The starting design is a 91-residue minibinder aimed at a DinB-like domain-containing protein from Bacillales. All structures and binding changes described here come from computation, and none has been measured.

Target: MREENIFKQLETVRNITVELLETIHETKWDAIPEGFRNNIRWNAGHILTIQELFANGFHSISKNLPGRYLDYFSKDTSPANWGEQAPSKEELLRLLKDQSAWIRTACEGNLEQKLDKPFRGFETFGELLLFGSFHEGLHTGIINAQDKIVSEHK

Starting design: MKKEERKKYMEELLEEIADNFEFLEELIDLAIEPAVAAEAVKKVLKNEEDKEEIEEEFDEGLNMIFQLMKSTVKNIKNLAAEYEEAKKKLQ

Predicted complex (target, then binder):
């Protein structure tokens, strides 16, 4: 798979995420809709944090996220346990937009390189990042569902 | 192949097997999220077009997760077979 096709896929999915989030007023971001254990803010932060973890597997990518993001947005966390003020819509959107450019700049030339050992059955770094894009798409779908449910109860 | 090299290779195979089991567990957890979302959509939304669109997206996502789970199980089986072959040669 050519490296440019991988970057285009990552960026296409990220653009969909950002466009959706931009349309959702921040007052909706903290509601925990019926049946869910999290909200739009958590899912936005989760997308950002998990892809950053995948991109850091290159060791040459500088970390761009505040330390509290791991505590707030990792797997098995929830908004109910946030102790400090959660990141704003403005902050999360800025970081989501910046991350796309960071991944391209930091990873260019390296996506087809084989990993020293297979990781979770993935043999190249590009394959790992594409799984991250798939993971993002699932959570963007969840954001869309949460938005429509919160809007239905208006 | 030297005995110590074969033992190291076998240890690496066990590490890969463990890594694949962790991934399988994560895929199972990941499948729960769209299932919860689909149930909530079915229960709460009134607009049938929105329901169908969202459910279709989640069905596509679940199918991909299922394919990754099958691939992960296949990887585990292959690694286990390699481990058993290496174990026989160690004797």
């Amino acid at each position: 798979m050519r490296e440019e096709n991988i970057f285009k896929q990552l960026e296409t999915v990220r653009n969909i995420t950002v466009e959706l989030l931009e349309t959702i007023h921040e007052t909706k971001w903290d509601a925990i809709p019926e049946g869910f254990r999290n909200n739009i803010r958590w899912n936005a932060g989760h997308i950002l944090t998990i892809q950053e973890l995948f991109a850091n597997g290159f060791h040459s990518i500088s970390k761009n996220l505040p330390g509290r993001y791991l505590d707030y947005f990792s797997k098995d966390t929830s908004p109910a346990n946030w102790g400090e003020q959660a990141p704003s819509k403005e902050e999360l959107l800025r970081l989501l937009k910046d991350q796309s450019a960071w991944i391209r700049t930091a990873c260019e030339g390296n996506l087809e390189q084989k990993l020293d050992k297979p990781f979770r059955g993935f043999e190249t770094f590009g394959e790992l990042l594409l799984f991250g894009s798939f993971h993002e798409g699932l959570h963007t779908g969840i954001i869309n569902a949460q938005d429509k449910i919160v809007s239905e109860h208006k | 192949m030297k005995k110590e090299e074969r033992k190291k290779y076998m240890e690496e195979l066990l590490e890969e097997i463990a890594d694949n089991f962790e991934f399988l567990e994560e895929l199972i957890d990941l499948a729960i999220e769209p299932a919860v979302a689909a149930e909530a959509v079915k229960k709460v939304l009134k607009n049938e077009e929105d329901k169908e669109e969202i459910e279709e997206e989640f069905d596509e996502g679940l199918n991909m997760i299922f394919q990754l789970m099958k691939s992960t199980v296949k990887n585990i089986k292959n690694l286990a077979a390699e481990y058993e072959e290496a174990k026989k040669k160690l004797q």

Two binder helices lie against a largely nonpolar surface formed by target F131, F134, L138, I142 and A145. The first also reaches the target loops carrying F36 and R120, and the connecting loop meets target K148, I149 and E152. Each candidate is made from and compared with the reference, the best design so far.

What happens with L to N at position 27 and A to K at position 40? Binder L27 rests on target F131, and A40 on target F36. The candidate is predicted to bind far more weakly. N27 only grazes F131, while K40 lies against target E34, F36 and I149, and binder K43 loses its salt bridge to E34. Trading nonpolar packing for polar groups may explain the cost.

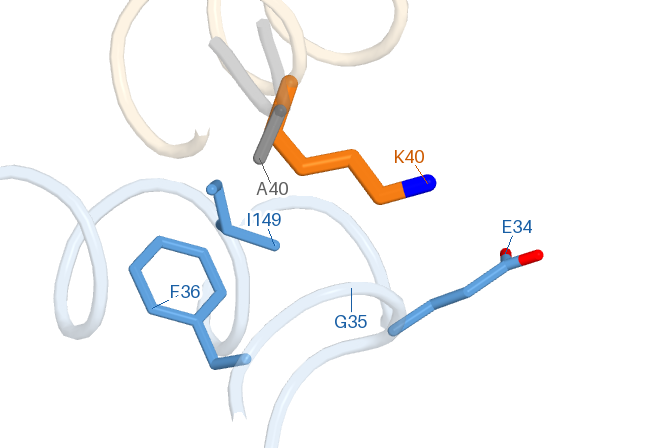
A to K at position 40 near target E34, F36 and I149, with the old side chain gray, the new one orange and target residues blue. Only one of the repeated predictions is pictured each time, with dashes for its possible hydrogen bonds; the text goes by what most predictions agree on, which may be fewer bonds.

How about E to I at position 33, V to H at 41 and L to H at 45? Binder E33 hydrogen-bonds to target H139, V41 skims target A145 and I149, and L45 leans on target K148 and I149. The set is computed to be strongly unfavorable. No reliable binding arrangement emerges, so contacts cannot explain why.

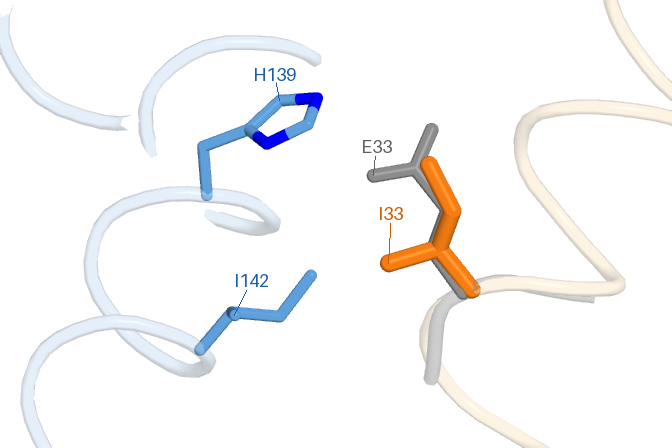
E to I at position 33, overlaid on the reference pose, near target H139 and I142.

What follows from N to S at position 20, K to R at 46 and F to V at 58? Binder N20 brushes target R120 and G121, K46 meets target E152, and F58 covers target G141, I142 and A145. Predicted binding is weaker. R46 gains a salt bridge and backbone hydrogen bond with E152, but S20 and V58 make no lasting contact. Valine is probably too short to replace the ring.

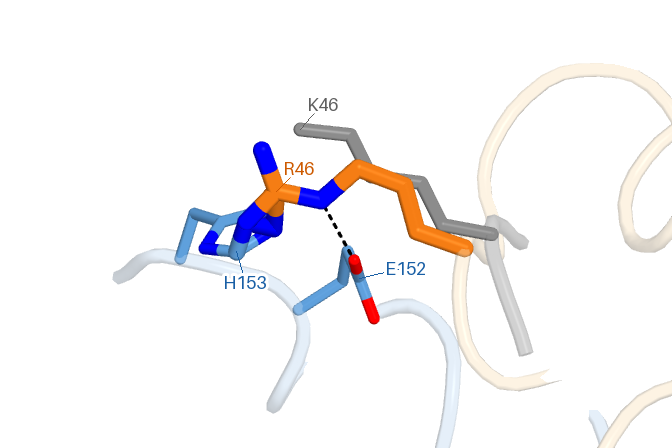
K to R at position 46, near target E152 and H153.

And F to Y at position 23, E to K at 33 and K to L at 46? Binder F23 nestles among target R120, F122 and F131, while E33 and K46 meet target H139 and E152. This candidate is predicted to bind much more weakly. Its placement is too uncertain to separate the effects of the added hydroxyl and the altered charges.

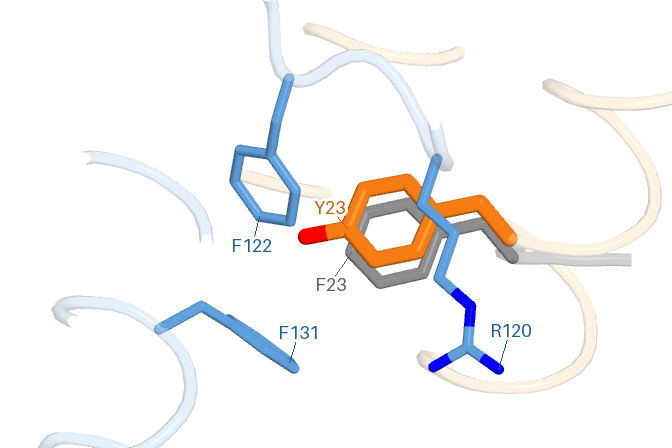
F to Y at position 23, near target R120, F122 and F131.

What of E to D at position 33 with L to A at 68? The old residues hydrogen-bond to target H139 and touch target F131, respectively. Predicted binding is about unchanged. D33 still touches H139 without the hydrogen bond, and A68 falls out of contact. Either those interactions matter little, or new packing, such as binder P34 on target L138, compensates.

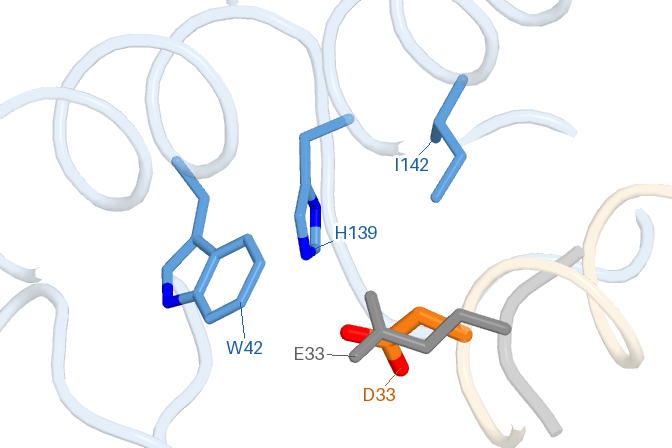
E to D at position 33, near target W42, H139 and I142.

How do A to I at position 37 and L to K at 45 fare? Binder A37 sits against target F36, and L45 against target K148 and I149. The pair is computed to be highly unfavorable. Without a dependable pose, crowding at 37 and repulsion between K45 and K148 remain guesses.

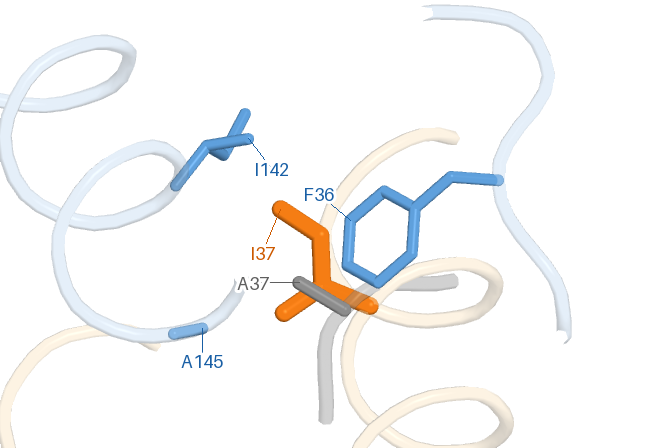
A to I at position 37, overlaid on the reference pose, near target F36, I142 and A145.

What comes of E to I at position 16 and L to S at 30? Binder E16 hardly reaches target P118, while L30 contacts target L138. Binding is predicted to be far weaker. Neither new residue holds a contact, and small, polar serine probably leaves L138 less well covered.

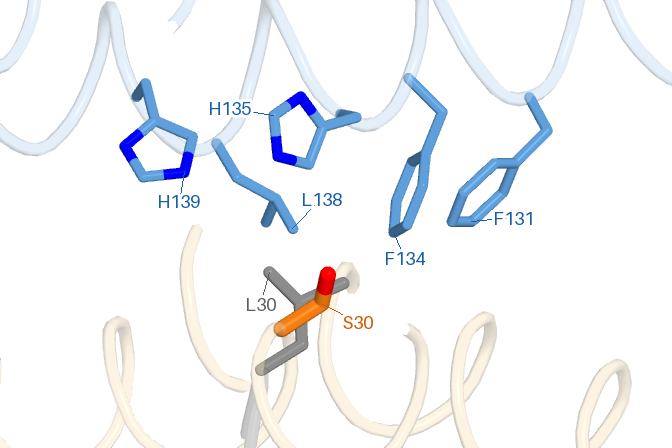
L to S at position 30, near target F134, H135 and L138.

What about V to E at position 36 and V to Y at 44? Binder V36 grazes target G35, and V44 rests on target I149. The candidate is predicted to bind more tightly and becomes the reference. E36 forms a salt bridge with target R37, Y44 lies against target E34, and binder E33 gains a hydrogen bond to target N38. Together these likely secure this loop better, despite the loss of binder K43's salt bridge.

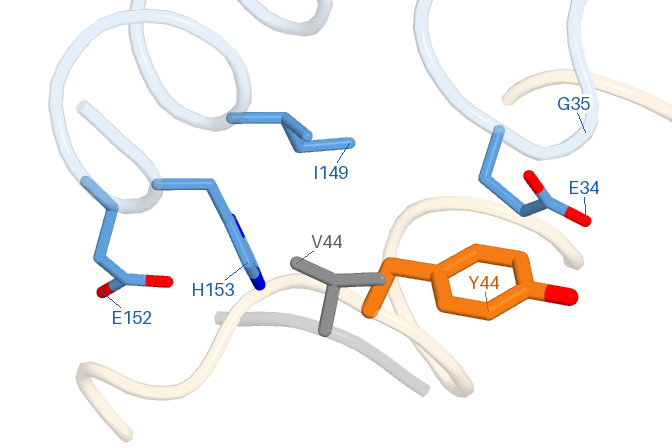
V to Y at position 44, near target E34, G35 and I149.

What results from E to K at position 16, D to S at 19 and L to M at 68? In the new reference, E16 and L68 have no persistent target contact, while D19 touches target F119 and R120 and hydrogen-bonds to the backbone of R120 and G121. The combination is computed to be favorable and is carried forward. S19 keeps those hydrogen bonds, K16 edges toward target P118 and E123, and M68 reaches target F131 and F134. Flexible methionine may fit between the rings, though no mutation is tested alone.

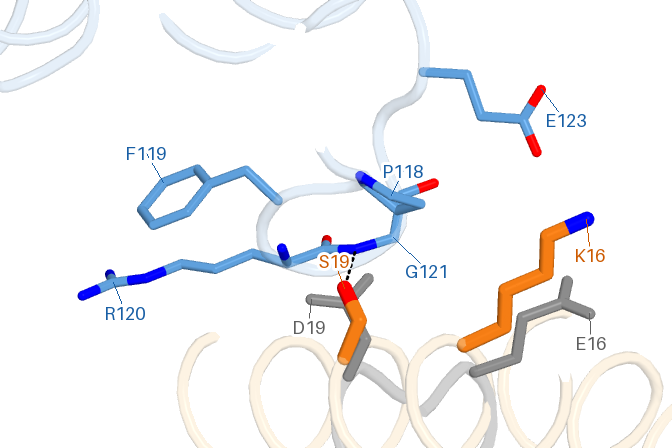
D to S at position 19 and E to K at 16, near target P118, R120, G121 and E123.

How does the binder take F to K at position 23, L to A at 45 and E to D at 57? F23 contacts target R120, F122 and F131, L45 spans target K148, I149 and E152, and E57 skims target N144. The changes are computed to be unfavorable. K23 touches only target G121 and F122, A45 scarcely reaches I149, and D57 loses contact. Reduced nonpolar packing is a likely cause.

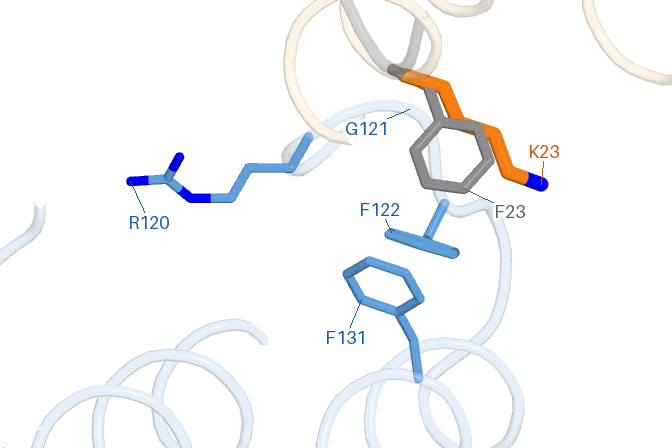
F to K at position 23, near target R120, G121, F122 and F131.

And E to K at position 36 with G to P at 61? Binder E36 pairs with target R37, and G61 lightly touches target F134 and L138. The candidate is predicted to bind more weakly. P61 adds packing on both, but K36 puts a positive charge beside R37. Repulsion may be responsible, as may proline straining the second helix.

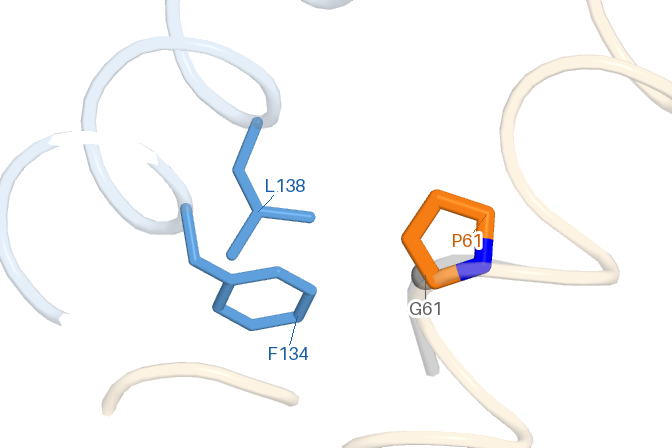
G to P at position 61, near target F134 and L138.

What do F to L at position 23, F to L at 58 and I to L at 65 do? Binder F23 meets target R120, F122 and F131, F58 covers target G141, I142 and A145, and I65 touches target F134 and L138. The computed effect is roughly neutral. L23 loses F131, L58 keeps only G141, and L65 retains both partners. Fresh packing, including binder V41 on A145, may offset the losses.

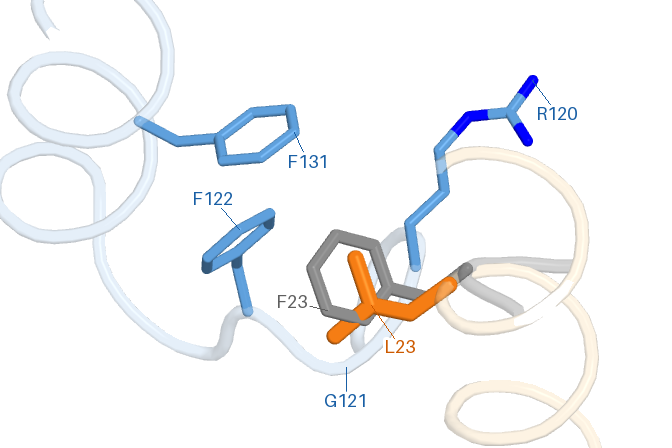
F to L at position 23, near target R120, F122 and F131.

What about L to V at position 27, L to Q at 45 and M to Y at 68? Binder L27 rests on target F131, L45 on target K148, I149 and E152, and M68 on target F131 and F134. Weaker binding is predicted. Y68 keeps both contacts, but V27 falls short and Q45 only brushes its neighbors, suggesting that the leucines fill their sites better.

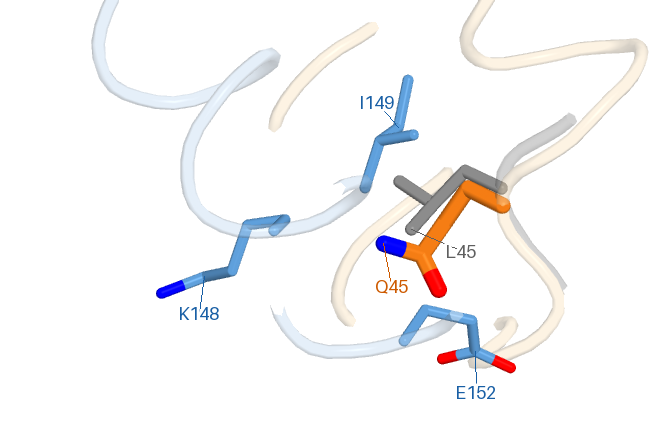
L to Q at position 45, near target K148, I149 and E152.

Where do I to A at position 28, P to V at 34 and M to Q at 64 lead? Binder I28 has no regular target contact, P34 touches target L138, and M64 touches target F134. This candidate is predicted to bind more tightly and takes over as the reference. All three positions keep the same contact pattern, so the interface offers no explanation. Removing proline may steady the first helix.

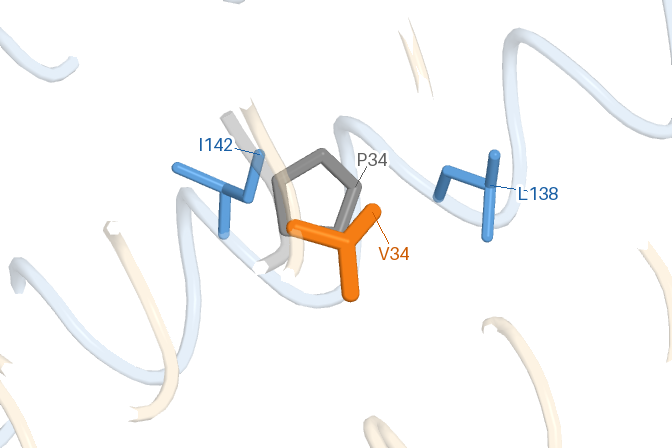
P to V at position 34, near target L138 and I142.

What happens with S to N at position 71 and N to T at 75? Neither binder residue engages the target. Predicted binding stays about level, so the reference stands. The replacements also make no stable contact, which probably explains the indifference.

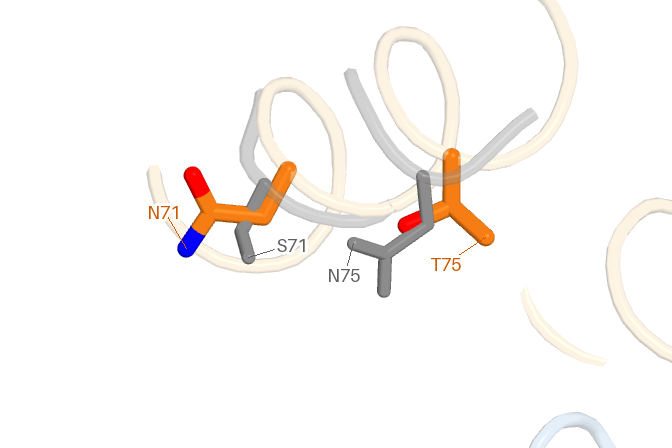
S to N at position 71 and N to T at 75, with no target residue near enough to draw.

The best design overall carries K16, S19, A28, V34, E36, Y44, Q64 and M68, and is predicted to bind far more tightly than the start, with a confidently modelled interface.

Final design: MKKEERKKYMEELLEKIASNFEFLEELADLAIEVAEAAEAVKKYLKNEEDKEEIEEEFDEGLNQIFQMMKSTVKNIKNLAAEYEEAKKKLQ

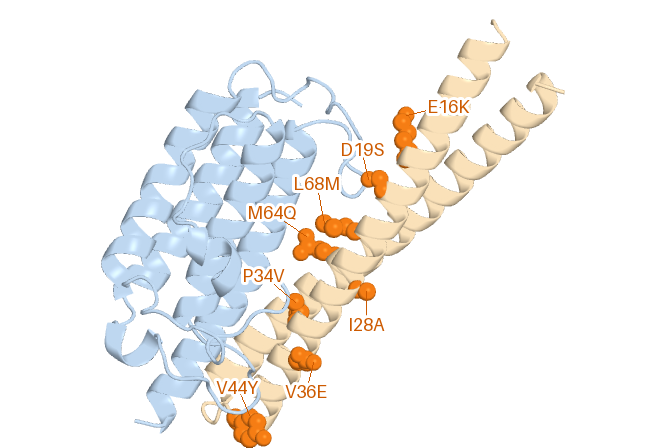
The final complex, with the target pale blue, the binder pale orange and side chains that differ from the start as orange spheres.

What does this target want from a binder? The predictions favor a nonpolar core: binder F23, L27 and M68 around target F131, L30, V34 and I65 on target L138, F58 over target G141, I142 and A145, and L45 against target K148 and I149. Leucine appears tolerable at 23, 58 and 65. At the rim they favor acidic binder E26 and E36 facing target R120 and R37, K16 facing target E123, S19 hydrogen-bonding to the target backbone, and Y44 against target E34.

They argue against smaller or polar replacements at binder positions 27, 30 and 45, valine at 58, bulk at 37 and 40, and lysine at 23, 33 or 36. Because mutations always come in groups, each single-position preference remains an inference.